Target, a DUF1842 domain-containing protein from Chromatiaceae: MKAMETEFYLVKLDFRPEIAGAGSMTLQLAVNPKRGTLNGRAEGLMRLGILQGSHFSANASGNLYKTGLKSMTRVVGMEGRATVSVPPPETGCYLTTFKASFAIDDDWNGVGSFAAGANIYDCHVTRAG

Starting nanobody: QVQLQESGGGLVQPGGSLRLSCAASGRTESTRSAGWFRQAPGKGREFVASIALVFDRTDYTDSVKGRFTISRDNAKNTMYLQMNNLKPEDTATYYCARGVLPFRSRKPEDYDHWGQGTQVTVSS

A model of the two together, with the target as the first chain:
Amino acid sequence: MKAMETEFYLVKLDFRPEIAGAGSMTLQLAVNPKRGTLNGRAEGLMRLGILQGSHFSANASGNLYKTGLKSMTRVVGMEGRATVSVPPPETGCYLTTFKASFAIDDDWNGVGSFAAGANIYDCHVTRAG
Amino acid sequence: QVQLQESGGGLVQPGGSLRLSCAASGRTESTRSAGWFRQAPGKGREFVASIALVFDRTDYTDSVKGRFTISRDNAKNTMYLQMNNLKPEDTATYYCARGVLPFRSRKPEDYDHWGQGTQVTVSS
């Protein structure tokens, strides 16, 4: 493999829920491939069970593992804390847990899920940058 | 490596219930998904149920929805398939499977460890 897989790098992922209109998430990752670790920042919108939707942001860290499979070559698990905005007309926010778990190919495309609170969003995952 | 052993199969009348168990031994910490498949004589291996272990998200083939429930007991390293209201078309050898991918999958190739199978026979 090229030298860049042994060095720190950045990747941006878009999470698109399978349920249309359910929301979205962008996950910006800093990857340390030697240690198999990641740190990231998520921003997104959750609309399942929330009529107007709630925006959130989260900081998370986690691990990247090789699968030995041809199609989904790596798996990532991430955990952290999310700040969720109260839907209008109120203002304010609350803290909750953030989790994401996803499988990707060598190009960082695949499938996965995220949760910032109780609802779980099953998504297609694509690289955005 | 992971080794899987199914149990709980048998002969049951239509409308009856069985609970299948899939006990795992060995290194199970890399498992992120699990499933049940079945194979009737002369047919390929068919998807029955799966679970993604991080969020406990489940999936079922249409013919078993509302009748079968996949579950697990982490302390015993055991996965279960509760089968209620059994029908003659449920007759098959049932196989449990485990995989490293963190999503529900209906594809056998997404699982890398398999049990030996347990026979379920529903008399008509």

The site is a largely nonpolar surface of strands and loops, interspersed with serines and charged residues such as Lys99 and Asp122. Initially, the binder's CDR2 lies against target Lys99, Ser101, Ser113, Ala115 and Ile120, CDR3 reaches from target Leu69 to Asp122, and CDR1 meets target Val75. Numbering is sequential along each chain and follows no antibody scheme. All structures and binding outcomes here are computational estimates, and none has been measured.

Each round makes one binder substitution in the baseline, the best design so far.

Would Phe55→Tyr in CDR2 be considered an affinity-maturing change?

Result: Yes, predicted affinity improves, and Tyr55 enters the baseline. The ring stays against target Ser113 and Ile120 but leaves Lys99 and Ala115. Tyrosine adds hydrogen bonds to the side chain and backbone of target Ser113, which may explain the gain, although CDR1 and CDR3 contacts also change.

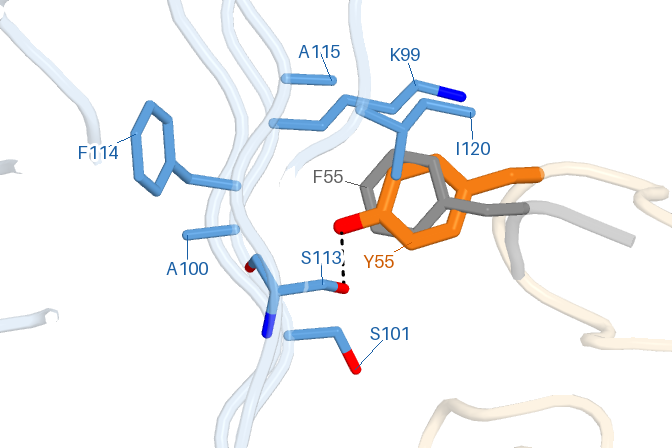
Phe55→Tyr near target Ser113 and Ile120, with the old side chain gray, the new one orange and target residues blue. The close-ups each come from a single predicted structure, whose polar contacts are dashed; some don't hold up in repeat predictions, and the text doesn't count them.

Statement: Phe103→Gly in CDR3 would impair recognition of the target. True?

Result: True, recognition is predicted to suffer. Phenylalanine covers target Val111, Gly112 and Asp122, whereas glycine has no side chain and keeps no lasting contact. Binder Pro102 picks up target Val111, apparently too little compensation.

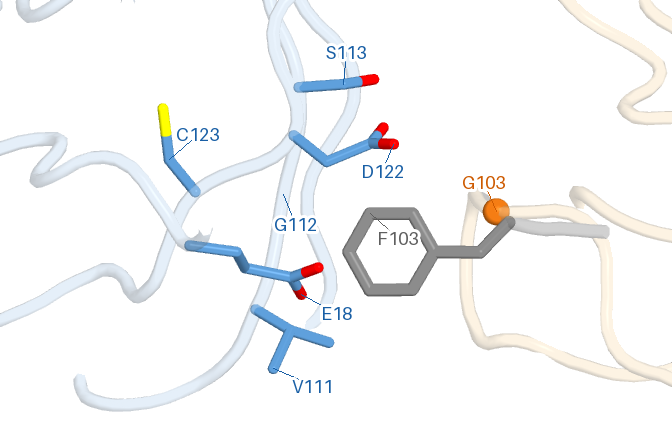
Phe103→Gly beside target Val111, Gly112 and Asp122.

Is Leu101→Gln in CDR3 deleterious to binding?

Result: Yes, severely so in the prediction. Leucine only grazes target Ala103 and Val111, yet the glutamine variant cannot be placed reliably on the target. Such light contacts do not explain the loss; perhaps leucine helps shape the loop.

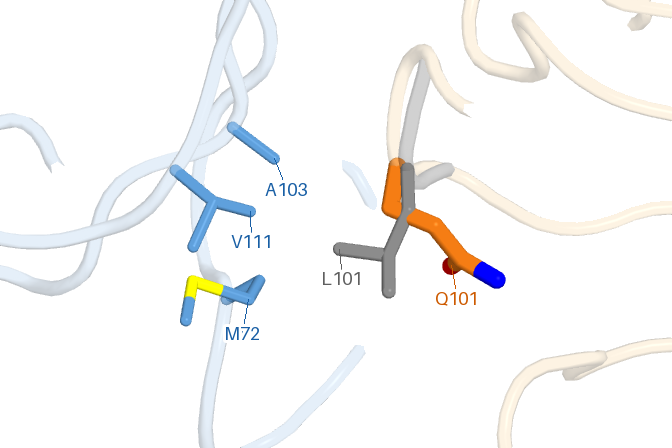
Leu101→Gln overlaid on the baseline pose, near target Met72, Ala103 and Val111.

Would Val54→Phe in CDR2 mature affinity?

Result: Yes, computed affinity rises, and Phe54 joins the baseline. Valine touches only target Ser101. The larger ring also reaches target Gly77, Met78, Glu79, Lys99 and Ala100, and a backbone hydrogen bond forms to Lys99. Binder Tyr55 gains contact with target Lys99 and Ser101, hydrogen bonding to the latter's backbone. Phenylalanine probably covers strand surface that valine leaves open.

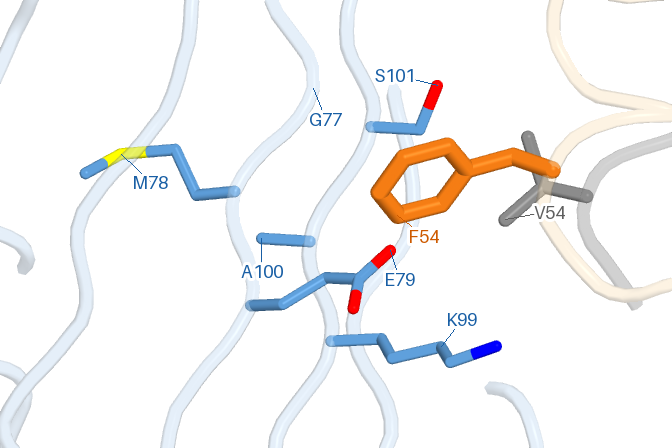
Val54→Phe among target Gly77 to Glu79 and Lys99 to Ser101.

Statement: Ser30→Leu in CDR1 would impair recognition. True?

Result: True, modelled recognition weakens. Leucine keeps serine's contact with target Thr67 and adds Tyr65, but binder Val100 loses target Val75. Extra bulk here may disturb the fit elsewhere.

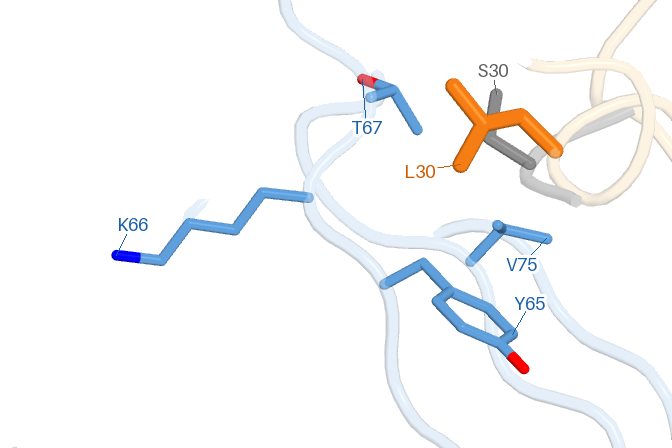
Ser30→Leu near target Tyr65, Thr67 and Val75.

Is Tyr55→Leu deleterious to binding?

Result: Yes, it is predicted to be strongly deleterious. Leucine retains target Lys99 and Ser101 but gives up Ser113, Ile120 and tyrosine's hydrogen bonds. The binder shifts, and new contacts, including a salt bridge from its Arg57 to target Asp122, do not appear to cover the loss.

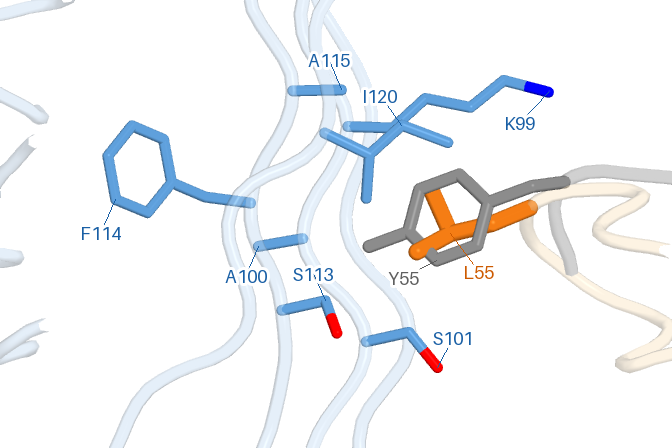
Tyr55→Leu near target Lys99, Ser101, Ser113 and Ile120.

Would Phe103→Leu count as affinity maturation?

Result: No, predicted affinity erodes sharply. Leucine still meets target Asp122 but no longer Val111 or Gly112. Together with the glycine round, this suggests that the patch needs the breadth of a ring, and that hydrophobicity alone is insufficient.

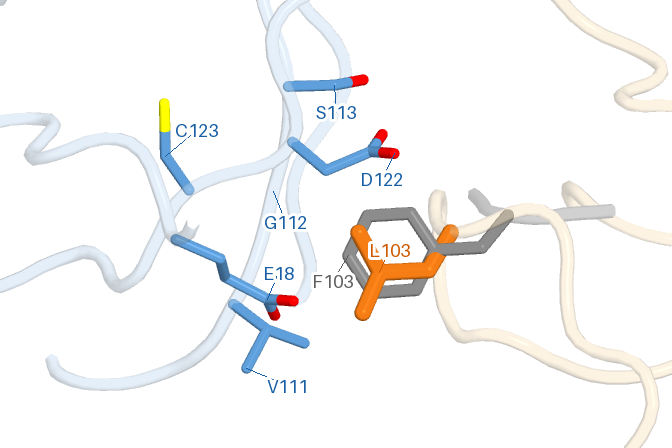
Phe103→Leu beside target Val111, Gly112 and Asp122.

Statement: Ser30→Arg would impair recognition. True?

Result: True, and the computed loss is large. Serine rests against target Thr67, while the long, charged arginine merely brushes Tyr65. In CDR2, Phe54 loses target Met78 and its hydrogen bond to Lys99, and binder Tyr55 loses its bond to target Ser101. These losses seem to outweigh gains elsewhere, including binder Arg57's salt bridge.

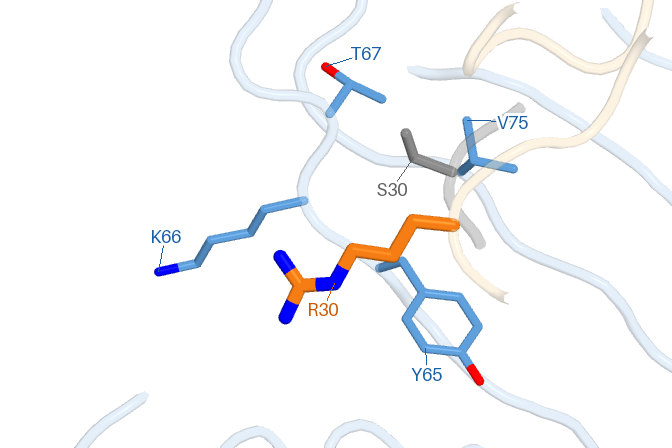
Ser30→Arg near target Tyr65 and Thr67.

Is Pro102→His in CDR3 deleterious to binding?

Result: Yes, binding is expected to weaken. Proline sits against target Ser101 and Gly112, but histidine finds no stable partner. Binder Arg32 and Leu101 gain contacts, while binder Phe103 loses target Val111 and Gly112. The rigid proline may position its aromatic neighbor.

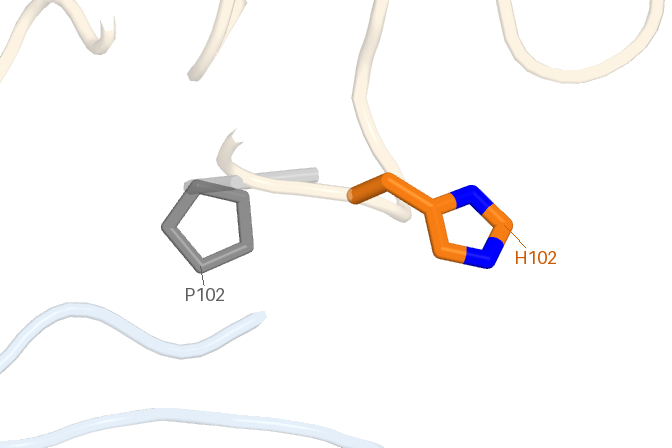
Pro102→His, with the baseline binder overlaid on the variant's pose.

Would Tyr55→Asn be an affinity-maturing change?

Result: No, it erodes predicted affinity. The shorter asparagine loses tyrosine's hydrogen bonds and only skims target Ile120. Binder Phe54 moves from target Gly77, Met78 and Glu79 toward Ser113.

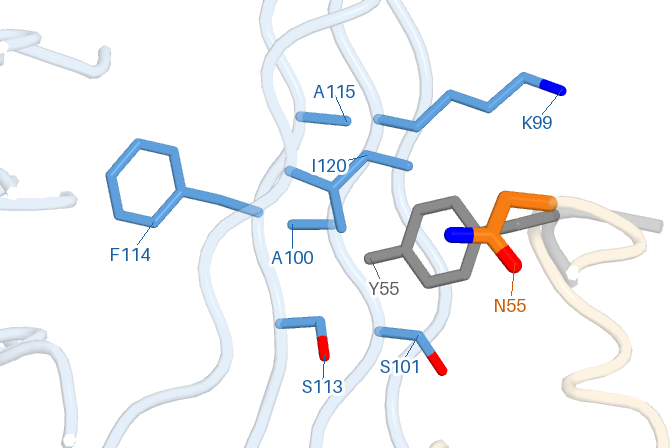
Tyr55→Asn near target Ser101, Ser113 and Ile120.

Statement: Phe54→Tyr would impair recognition. True?

Result: True, modelled recognition is greatly impaired. Tyrosine keeps target Gly77, Lys99 and Ser101 and hydrogen bonds to the Met78 backbone, but loses packing against Met78, Glu79 and Ala100, along with the backbone bond to Lys99. Binder Arg57 regains its salt bridge. Accommodating the hydroxyl may pull the ring out of its close fit.

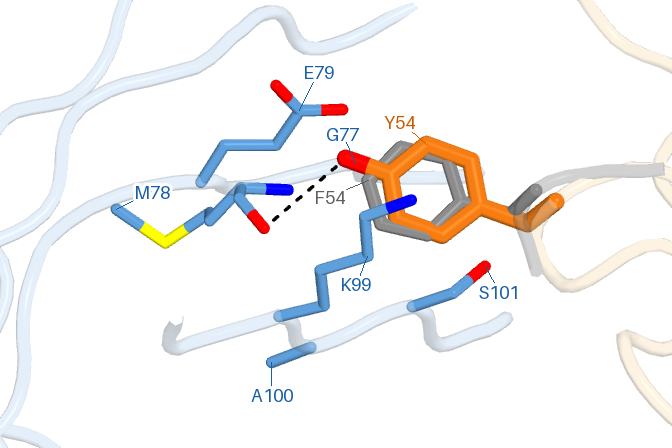
Phe54→Tyr near target Gly77, Met78, Lys99 and Ser101.

Is Glu29→His in CDR1 deleterious to binding?

Result: No, it is predicted to be roughly neutral, and the baseline keeps Glu29. Both side chains lie against target Tyr65, suggesting that this contact does not depend on a negative charge.

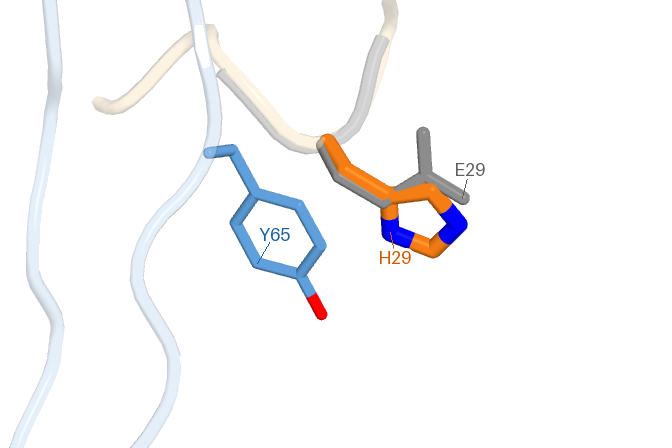
Glu29→His beside target Tyr65.

Would Tyr55→Ser mature affinity?

Result: No, computed affinity stays about flat, and Tyr55 remains. Serine loses the hydrogen bonds and scarcely reaches target Ile120. Binder Phe54 trades target Gly77, Met78 and Glu79 for Ser113, Phe114 and Ala115. This new footing is broader than with asparagine and may offset the loss.

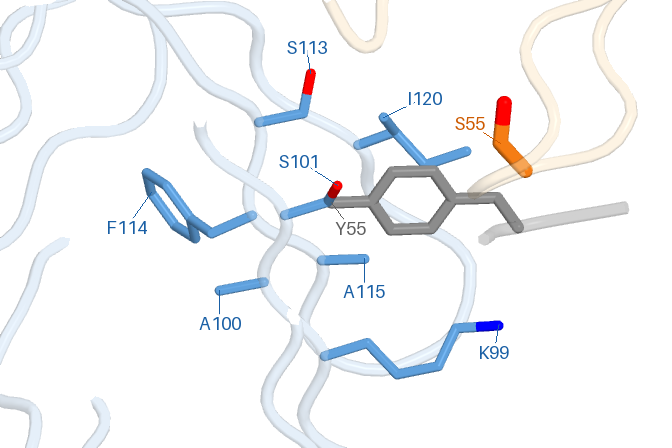
Tyr55→Ser near target Ser113, Phe114, Ala115 and Ile120.

Statement: Tyr55→Lys would impair recognition. True?

Result: Not true; predicted recognition improves, and Lys55 enters the baseline. Lysine gives up target Lys99, Ser101 and Ser113, but lies along Ile120 and hydrogen bonds to the backbone of Gly117 in a target loop. Binder Phe54 makes the same trade as with serine, so the advantage plausibly comes from lysine's long aliphatic stem and hydrogen-bond-donating tip.

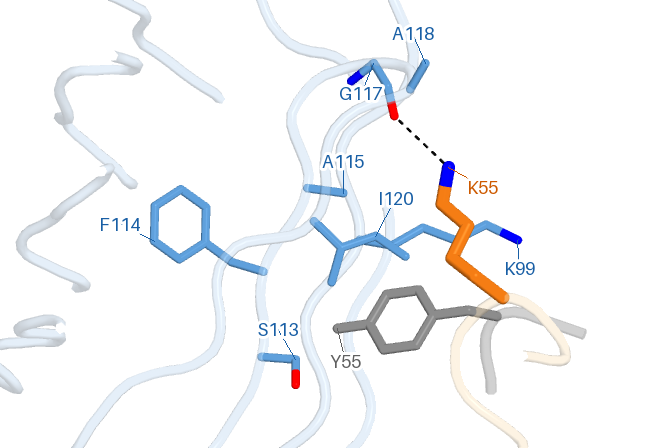
Tyr55→Lys near target Ser113, Gly117 and Ile120.

Is Ser30→Leu deleterious to binding with Lys55 in place?

Result: Yes, and this time the predicted penalty is large. Leucine again adds target Tyr65 to the Thr67 contact, but binder Arg57 loses a hydrogen bond to target Ser113. Once more, a larger residue here appears to unsettle other loops.

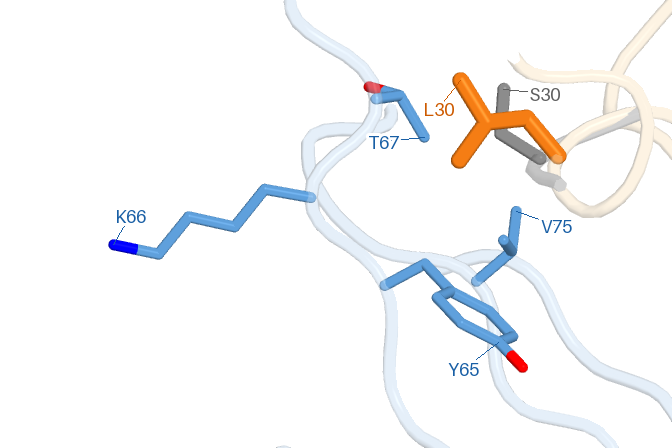
Ser30→Leu beside target Tyr65, Lys66 and Thr67.

Would Pro102→Ser be considered affinity-maturing?

Result: No, expected affinity falls steeply. Proline fits against target Ser101 and Gly112, whereas the serine variant has no dependable placement from which to read contacts. Losing proline's backbone constraint may loosen CDR3.

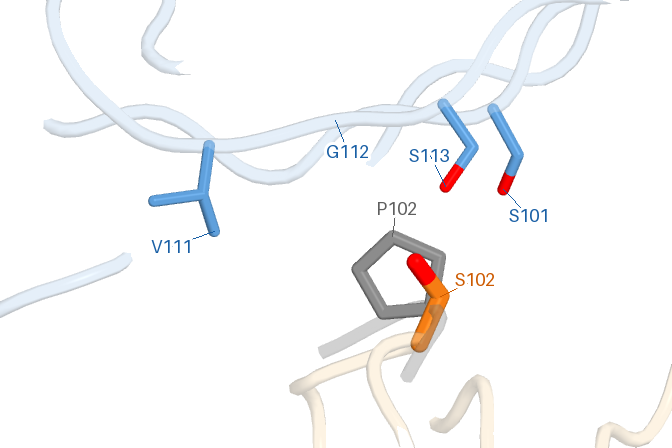
Pro102→Ser overlaid on the baseline pose, near target Ser101 and Gly112.

Statement: Pro102→Gly would impair recognition. True?

Result: True, predicted recognition is badly impaired. Glycine removes the ring that meets target Ser101 and Gly112, and the binder's position becomes uncertain. Large and small replacements all fare worse, pointing to proline's particular shape and rigidity.

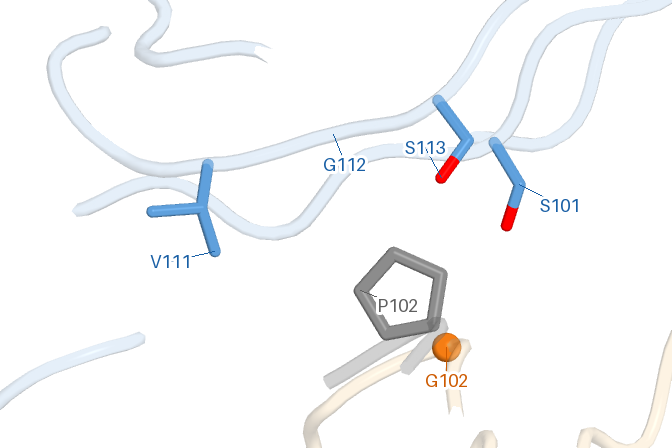
Pro102→Gly overlaid on the baseline pose, near target Ser101 and Gly112.

The best design carries Val54→Phe/Phe55→Lys. Its interface is modelled with confidence, and it is predicted to bind far better than the starting nanobody.

Final sequence: QVQLQESGGGLVQPGGSLRLSCAASGRTESTRSAGWFRQAPGKGREFVASIALFKDRTDYTDSVKGRFTISRDNAKNTMYLQMNNLKPEDTATYYCARGVLPFRSRKPEDYDHWGQGTQVTVSS

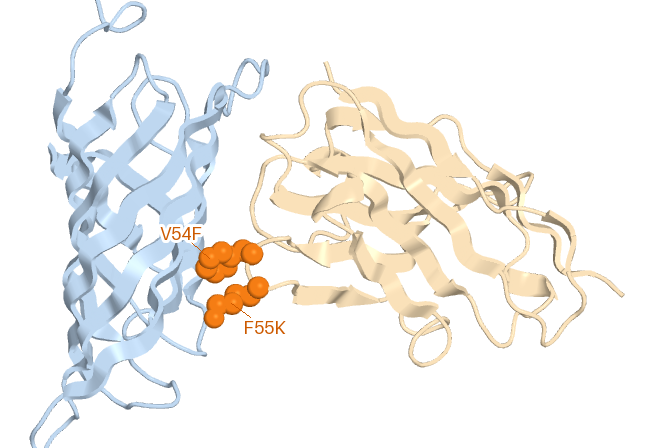
The final complex, with the target pale blue, the binder pale orange and the Val54→Phe/Phe55→Lys side chains as orange spheres.

The predictions favor an interface carried by binder positions 54 and 55 in CDR2 and 102 and 103 in CDR3. At 54 they prefer phenylalanine to valine or tyrosine, its nonpolar ring spanning target Lys99 to Ser101 and Ser113 to Ala115. At 55 they prefer lysine, which reaches past target Ile120 to the Gly117 backbone; tyrosine and serine come next, while asparagine and especially leucine are best avoided. Nearby, binder Arg57 pairs with target Asp122, though no substitution tests its contribution.

In CDR3, they favor rigid Pro102 and aromatic Phe103 around target Gly112, and leucine over glutamine at 101 despite its scant contact. In CDR1, position 29 tolerates histidine, but position 30 is best left as a small serine, since leucine and arginine both lower predicted binding.